Designing a minibinder against a DUF5678 domain-containing protein

The target is a DUF5678 domain-containing protein from Methanosarcinales, and the sequence used may be just one domain of it. None of these binders has been made or assayed, so every structure and every effect on binding is computed.

Target sequence: MKLDQKDKDRIVSIVASRYFSEQGWKWIDLNTDISKIHKAHDDLRDQYAAYPYMSRDWYVSNSATKSTHMCENWEELSELVEFLNAYGHHFDFLVKDSKKSLCIASTDGNLSHEEKTAISAARRSRYNVFVFRVDVPEDIDFELMQIGGGM

Starting binder: MLSEEEYKRELEALIAKFEALIARAEAAIKKAGPEHREEFKKIKKAASIALNNAREKLEDVPDDPSDRDHLVKNDAEGLEDLEAALEEAERKAS

In silico complex, binder last:
């Protein structure tokens, strides 16, 4: 079976996220979940506007959505959203060990001009950046095996 | 840094204070004139959000002691903010 690029991208994502989990790192798949980060920001802004009795930082730190943004206070979340609005589509994962990192995950580790620009912007915003390369084979062998029983 | 048992004890104390604050806000709602009642209802709702959050933290104890310290401190700050808000609303309604 020849793998197309969509199949390879799914394999890369599975391997990368599994590796992060094995390291005990928290991670968010930006290709699938970046909109959840934006929604969390907007919902927290609206909750504060409706019930401004706790601080904005309290709402960020105590939100049920904290796992979707991994931020501790309003400034951190606002800066993340601003960064992701401008550059988020160039990255595959947001990853946290002790510090936040942006990850580009690919089959060859090659970086476009646009990706290099986004990496520079991420570093200026004080995020770590790394590339996660997964060698995915062009073909996967398979066999349909007959279950015995005296055909 | 808080042990698991100290964390639970601190949260139980905070939960009791959130419950008392909600009861105080409810009494204020029943007593308030129409022009003040809505503010007390909002404070009660905010306190209910904080109470539910604290109860969830009691059911899911972090393994990392620094996370336990942070969560307790955050709830204590929320309680202080809510107490101040209710006191101010009561002052305005008097």
């Amino acid at each position: 079976m020849k793998l197309d690029q969509k199949d390879k991208d799914r394999i890369v994502s599975i391997v990368a996220s599994r590796y992060f989990s094995e390291q005990g790192w928290k991670w968010i798949d930006l290709n699938t979940d970046i909109s959840k980060i934006h929604k969390a920001h907007d919902d927290l802004r609206d909750q504060y506007a409706a019930y401004p009795y706790m601080s904005r930082d309290w709402y960020v730190s105590n939100s049920a959505t904290k796992s979707t943004h991994m931020c501790e206070n309003w400034e951190e979340l606002s800066e993340l959203v601003e960064f992701l609005n401008a550059y988020g589509h160039h990255f595959d994962f947001l990853v946290k060990d002790s510090k936040k990192s942006l990850c580009i995950a690919s089959t060859d580790g090659n970086l476009s001009h646009e990706e290099k620009t986004a990496i520079s912007a991420a570093r200026r915003s004080r995020y770590n950046v790394f590339v996660f390369r997964v060698d995915v084979p062009e073909d996967i062998d398979f066999e349909l095996m007959q279950i015995g029983g005296g055909m | 840094m808080l042990s698991e048992e100290e964390y639970k004890r601190e949260l139980e104390a905070l939960i009791a204070k959130f419950e008392a604050l909600i009861a105080r806000a409810e009494a204020a709602i029943k007593k308030a004139g129409p022009e003040h009642r809505e503010e007390f209802k909002k404070i009660k709702k905010a306190a209910s959000i904080a109470l539910n959050n604290a109860r969830e933290k009691l059911e899911d104890v972090p393994d990392d002691p620094s996370d336990r310290d942070h969560l307790v401190k955050n709830d204590a700050e929320g309680l202080e903010d809510l107490e101040a808000a209710l006191e101010e609303a009561e002052r305005k309604a008097s």

The starting design has 94 residues and meets the target with its second and third helices. At one end of the site, binder Glu39 hydrogen-bonds to target Tyr53, which is also flanked by binder Lys42, Ile43, Ala46 and Ala85. Binder Lys42, Lys45 and Ile49 lie against target Tyr51, and binder Ala46 and Leu82 against target Met54.

At the other end, binder Ala50 rests on target Trp58, to which the backbone of binder Asn74 makes a hydrogen bond. Binder Asn53 and Lys57 hydrogen-bond to target Asn62, and binder His70 to target Glu72.

Each step makes several replacements in the baseline, meaning the best design so far. Replaced residues always belong to the binder, and target residues are labelled as such.

Step 1. Ala46 to Ser, Asp81 to Asn and Ala85 to Gly have a large predicted consequence for complex formation: a loss. The variant finds no reliable placement on the target. Both alanines offer methyl groups to target Tyr53, so a polar serine and a helix-loosening glycine may make a poorer seat for the ring. The starting design remains the baseline.

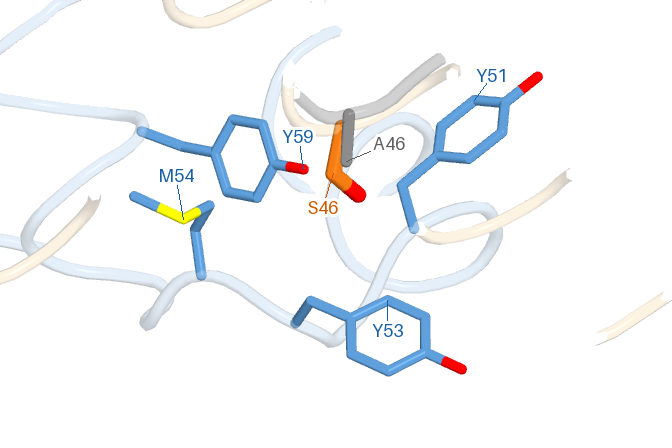
Ala46 to Ser near target Tyr51, Tyr53 and Met54, with the old side chain in gray, the new one in orange and target residues in blue. These views use one predicted model apiece and draw its polar contacts as dashes; the description keeps to bonds found in a majority of the models.

Step 2. For the variant with Lys42 to Arg, Asn53 to Val and Leu71 to His, we'd expect stronger binding than the baseline's. Arginine lies against target Tyr51 and Tyr53 as lysine does, and position 71 has no lasting target contact in either form. Valine gives up asparagine's hydrogen bond to the backbone of target Asn62, but still touches that residue and now reaches target Trp58. Binder Asn74 also gains a hydrogen bond to that tryptophan. A nonpolar group against the indole ring is a plausible source of the gain, though it is not tested alone. All three replacements carry forward.

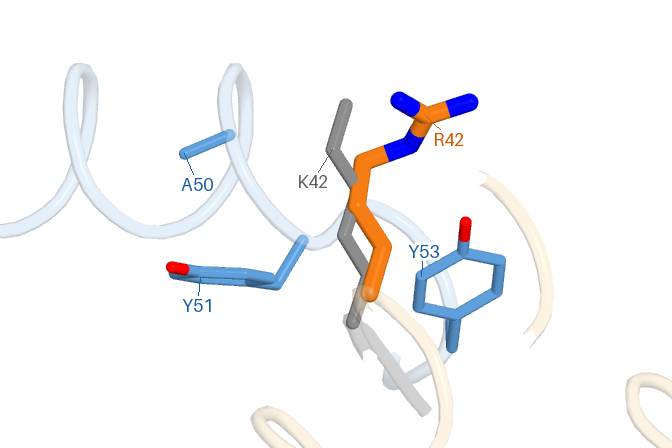
Lys42 to Arg beside target Ala50, Tyr51 and Tyr53.

Step 3. The thing to know about Glu39 to Leu, Lys45 to Leu, Ile49 to Val and Asp81 to Phe is that together they are predicted to weaken the interaction greatly. No dependable complex emerges. Leucine cannot reproduce the hydrogen bond from Glu39 to target Tyr53, and valine shortens a side chain that now spans target Tyr51 and Trp58. Either could matter, and the baseline stays.

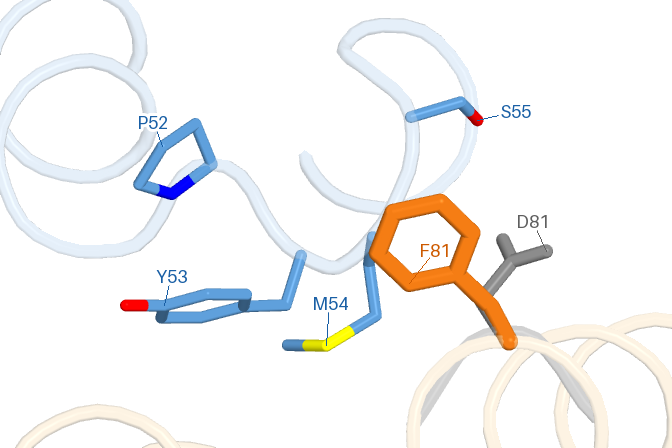
Asp81 to Phe, overlaid on the baseline pose, with target Tyr53, Met54 and Ser55.

Step 4. Under Arg42 to Trp, Lys45 to Glu and Asp81 to Asn, modelled binding is much worse, and the binder's position becomes uncertain. In the baseline, Arg42 and Lys45 both lie along target Tyr51. Long, flexible, positively charged side chains often suit aromatic rings, and a rigid indole or a carboxylate may be a poor substitute. The variant is dropped.

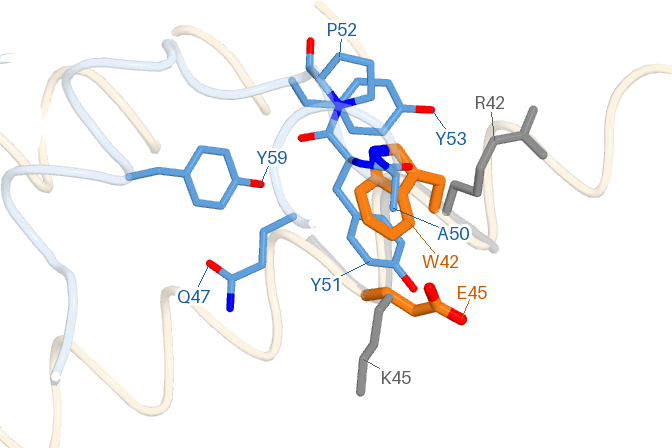
Arg42 to Trp and Lys45 to Glu, overlaid on the baseline pose, near target Tyr51 and Tyr53.

Step 5. Glu39 to Thr, Asn74 to Ala and Ala85 to Val make predicted binding weaker. The shorter threonine loses touch with target Tyr53. Ala74 holds a backbone hydrogen bond to target Trp58, but the bond from Asn74 to target Asn62 is gone. Val85 still meets target Tyr53, and binder Arg42 gains a hydrogen bond to the backbone of target Ala50. The polar contacts lost at both ends of the site probably outweigh that gain, and nothing is kept.

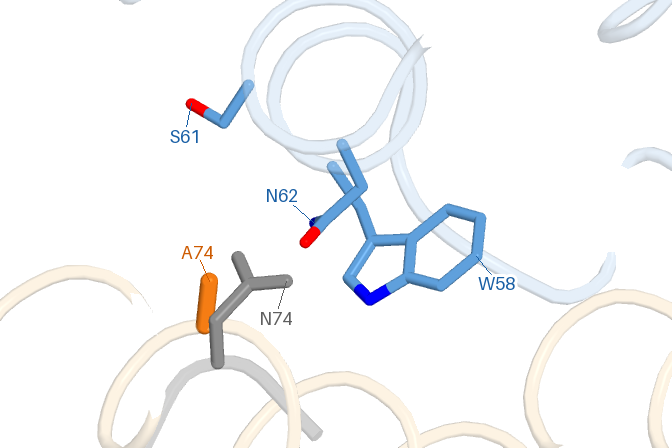
Asn74 to Ala with target Trp58, Ser61 and Asn62.

Step 6. Looking at Arg42 to Leu, Lys45 to Leu and Val53 to Met, the computed verdict is strongly unfavorable. There is no trustworthy arrangement to inspect. The leucines remove both positive charges beside target Tyr51, while methionine puts a longer chain where valine meets target Trp58 and Asn62. Hydrophobic character alone does not seem sufficient here, so the baseline holds.

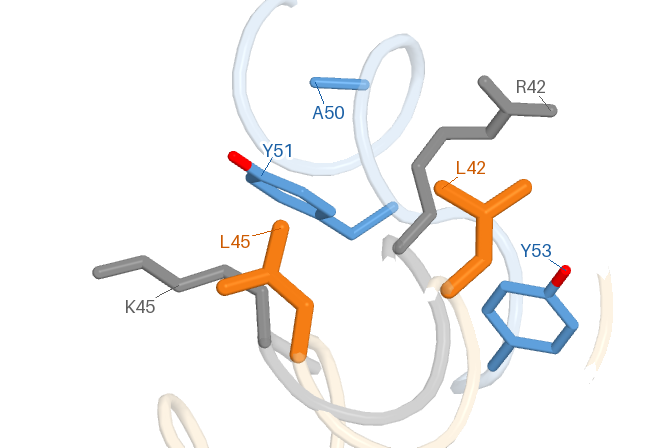
Arg42 to Leu and Lys45 to Leu near target Tyr51 and Tyr53.

Step 7. With Ala25 to Val, Lys45 to Leu and Asp81 to Glu, the predicted effect on complex formation is a large loss, with no settled binding mode. Ala25, in the first helix, has no regular contact with the target. Lys45 rests on target Tyr51, while Asp81 only grazes target Tyr53, Met54 and Ser55. These contacts do not single out a cause, and the variant is set aside.

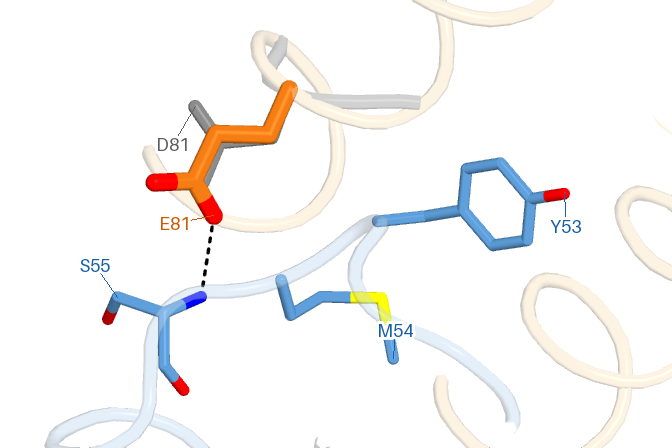
Asp81 to Glu beside target Tyr53, Met54 and Ser55.

Step 8. For Arg42 to Asn, Val53 to Arg, Leu58 to Val and Asp81 to Glu, we'd expect binding far weaker than the baseline's. Asn42 still touches both target tyrosines, Glu81 remains marginal, and binder position 58 stays off the interface. Arg53 hydrogen-bonds to the backbone of target Asn62 and reaches target Ser63, but lacks valine's contact with target Trp58. Binder Ile49 also leaves that tryptophan, and binder Glu39 lets go of target Tyr53. A new hydrogen bond apparently cannot pay for these losses around the aromatic rings. The baseline stands.

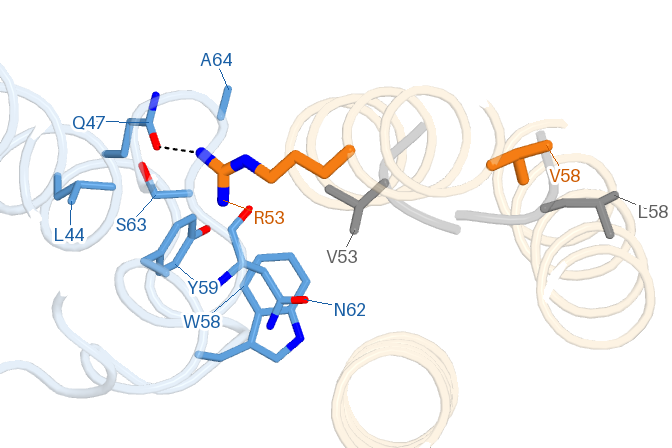
Val53 to Arg and Leu58 to Val near target Trp58, Asn62 and Ser63.

Step 9. Taken together, Glu39 to Leu, Lys45 to Arg, Ala46 to Val and Gly78 to Glu are predicted to weaken the interaction severely. The binder cannot be placed with confidence. Ala46 sits against target Tyr53 and Met54, and Gly78 skims target Met54 and Trp58, so larger side chains may hold the helices away from the surface. Leucine again removes the hydrogen-bonding group at position 39. None of this carries forward.

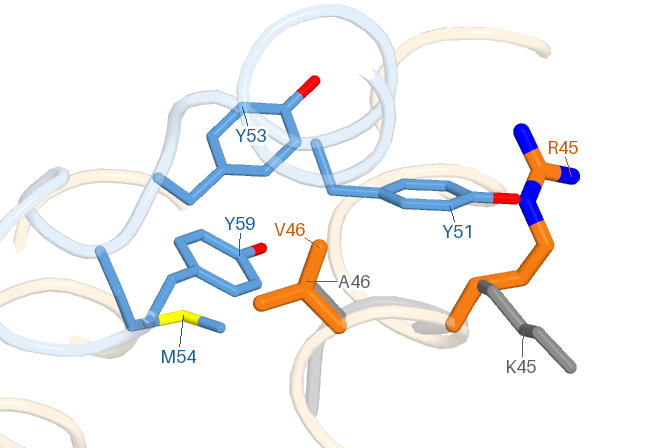
Ala46 to Val and Lys45 to Arg, overlaid on the baseline pose, with target Tyr51, Tyr53 and Met54.

Step 10. Under Arg42 to Tyr, Ile43 to Arg and Ala50 to Leu, predicted binding is far worse, and no convincing complex forms. Arginine puts a charge where isoleucine gives target Tyr53 a nonpolar surface. Leucine may crowd target Trp58, which otherwise rests on a single methyl group at that position. We keep the baseline.

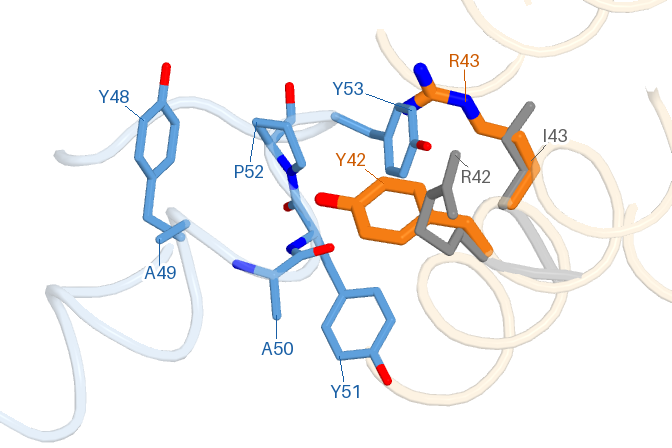
Arg42 to Tyr and Ile43 to Arg, overlaid on the baseline pose, near target Tyr51, Pro52 and Tyr53.

Step 11. Arg42 to Asn, Ala46 to Val, Ala50 to Trp and Lys57 to Gln make modelled binding much weaker, leaving the orientation unresolved. Two alanines that touch the target's rings grow at once, so crowding is a reasonable suspicion. Glutamine may also fail to preserve the hydrogen bond from Lys57 to target Asn62. The baseline is unchanged.

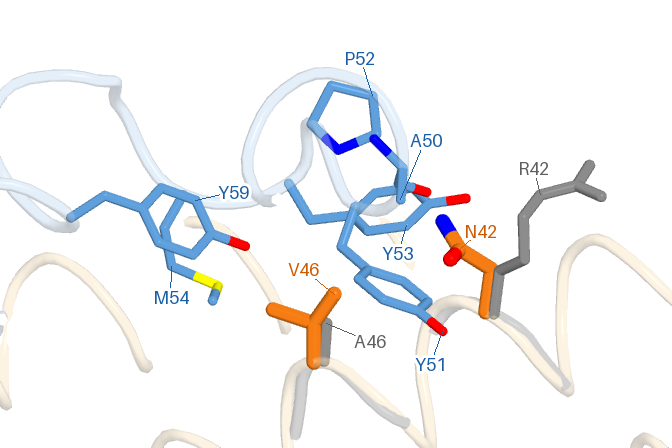
Ala46 to Val and Arg42 to Asn, overlaid on the baseline pose, with target Tyr51, Tyr53 and Met54.

Step 12. Looking at Lys17 to Glu, Arg42 to Lys, Val61 to Pro and Leu86 to Ile, the computed verdict is favorable. Only position 42 touches the target consistently, and the restored lysine meets target Tyr51 and Tyr53 just as arginine does. Elsewhere, binder Asn74 gains a hydrogen bond to target Ser61, Asp81 settles against target Met54, and Ile49 leaves target Tyr51 while staying on target Trp58. Proline may stiffen the loop before the third helix, but the contacts do not reveal which replacement helps. This variant becomes the baseline.

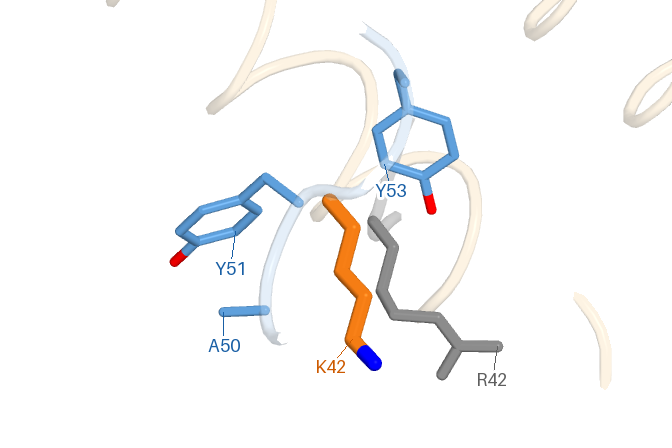
Arg42 to Lys beside target Ala50, Tyr51 and Tyr53.

Step 13. The predicted result of Ile49 to Phe, Val53 to Asn, Pro61 to Gly and Asp81 to Glu is a large loss in complex formation. No reliable structure of the pair is obtained. Both aliphatic partners of target Trp58 change, one becoming bulkier and the other polar, while glycine probably loosens the loop. Since the starting design docks with Asn53, that residue is unlikely to be the whole explanation. The variant is discarded.

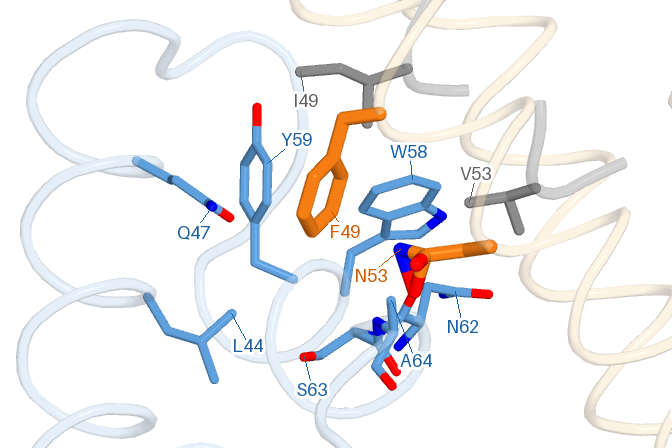
Ile49 to Phe and Val53 to Asn near target Trp58, Tyr59 and Asn62.

Step 14. For Glu39 to Phe, Val53 to Thr, Asn74 to His and Ala85 to Leu, we'd expect much weaker binding than the baseline's, and the placement is again uncertain. Phenylalanine cannot take over the hydrogen bond to target Tyr53, and leucine adds bulk beside the same ring. Threonine keeps valine's shape but brings a hydroxyl toward target Trp58, while histidine may not match the geometry of Asn74 at target Ser61. The baseline remains.

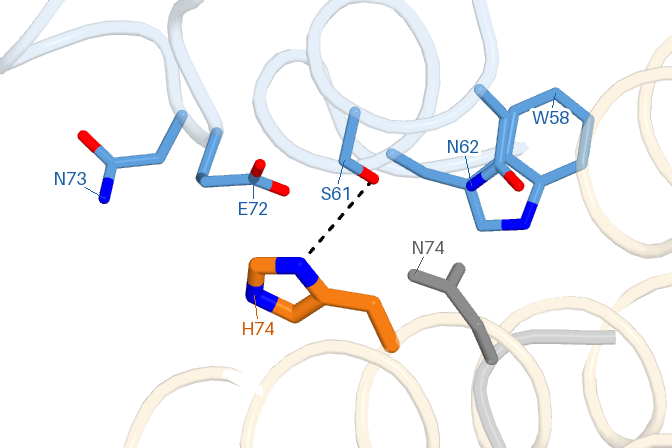
Asn74 to His with target Trp58, Ser61 and Asn62.

Step 15. What matters about Ala50 to Phe, Asp81 to Met and Ala85 to Glu is that the set is predicted to weaken the interaction sharply. It yields no credible docking. The originals touch target Trp58, Met54 and Tyr53, respectively, and every replacement is larger, which suggests limited room along this face. None is retained.

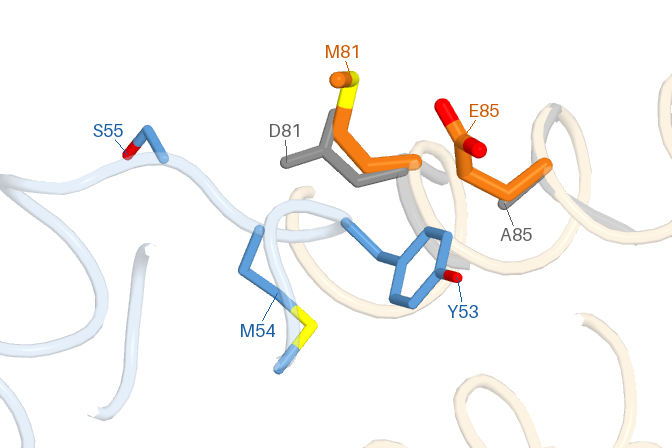
Asp81 to Met and Ala85 to Glu, overlaid on the baseline pose, beside target Tyr53, Met54 and Ser55.

Step 16. Under Glu26 to Lys, Lys45 to Ala, Ile49 to Tyr and Asp81 to Glu, computed binding is far worse, with no well-defined complex. Glu26 lies off the interface. Alanine removes most of the side chain resting on target Tyr51, tyrosine may fit poorly against target Trp58, and glutamate lengthens a residue already touching target Met54. We stay with the baseline.

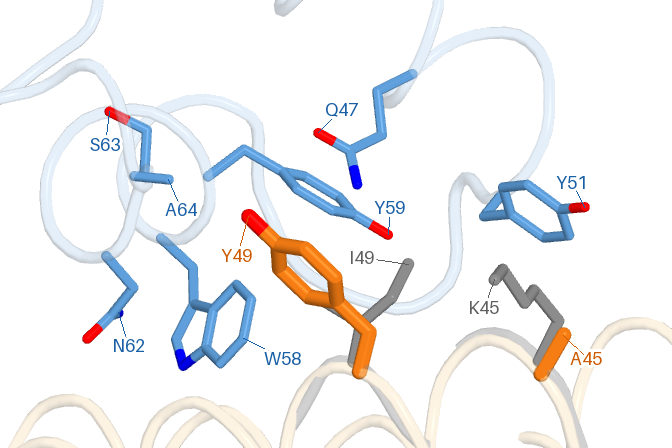
Ile49 to Tyr and Lys45 to Ala near target Tyr51, Trp58 and Asn62.

Step 17. Ala20 to Glu, Lys45 to Pro, Val53 to Ile and Leu79 to Phe make predicted binding weaker. Positions 20 and 79 stay clear of the target, Pro45 still touches target Tyr51, and Ile53 keeps valine's partners, target Trp58 and Asn62. Their neighbors shift, however. Binder Ala46 and Ile49 gain target Tyr51 while losing target Met54 and Trp58, respectively. Binder Lys42 leaves target Tyr51, and binder Leu82 picks up target Tyr53. Proline may distort the second helix and cause this rearrangement. The variant is not kept.

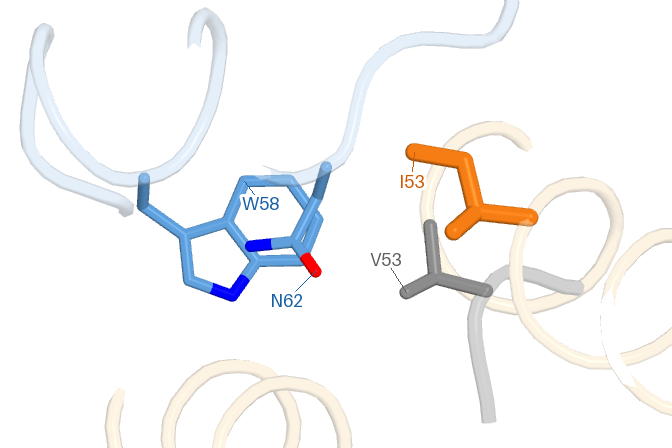
Val53 to Ile with target Trp58 and Asn62.

The best design overall comes from step 12. It differs from the start by Lys17 to Glu, Asn53 to Val, Val61 to Pro, Leu71 to His and Leu86 to Ile. Its predicted binding is far better than the starting design's, and its interface is modelled with confidence.

Final binder: MLSEEEYKRELEALIAEFEALIARAEAAIKKAGPEHREEFKKIKKAASIALNVAREKLEDPPDDPSDRDHHVKNDAEGLEDLEAAIEEAERKAS

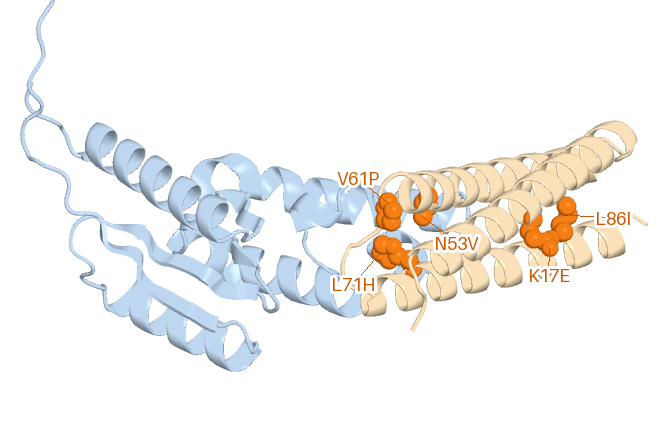
The whole final complex, with the target in pale blue, the binder in pale orange and side chains that differ from the start as orange spheres.

What does this target want? Because replacements always come in groups, preferences at single positions are inferences. The predictions favor a close fit around target Tyr51, Tyr53, Met54 and Trp58. On the binder, that means alanines at 46, 50 and 85, and aliphatic side chains at Ile43, Ile49, Val53 and Leu82. Beside the target's tyrosines, they favor lysine or arginine at binder position 42 and lysine at 45.

Polar binder residues secure the edges: Glu39 bonds to target Tyr53, Lys57 to target Asn62, and Asn74 to target Trp58 and Ser61. Binder Asp81, next to target Met54, is best left alone, since every variant that changes it is predicted to bind far worse.

The predictions argue against enlarging the interface alanines, putting aromatic rings at binder positions 42 or 49, introducing proline into the second helix, and giving up the hydrogen bonds at the edges. They favor compact nonpolar contact with target Trp58 over a hydrogen bond from binder position 53.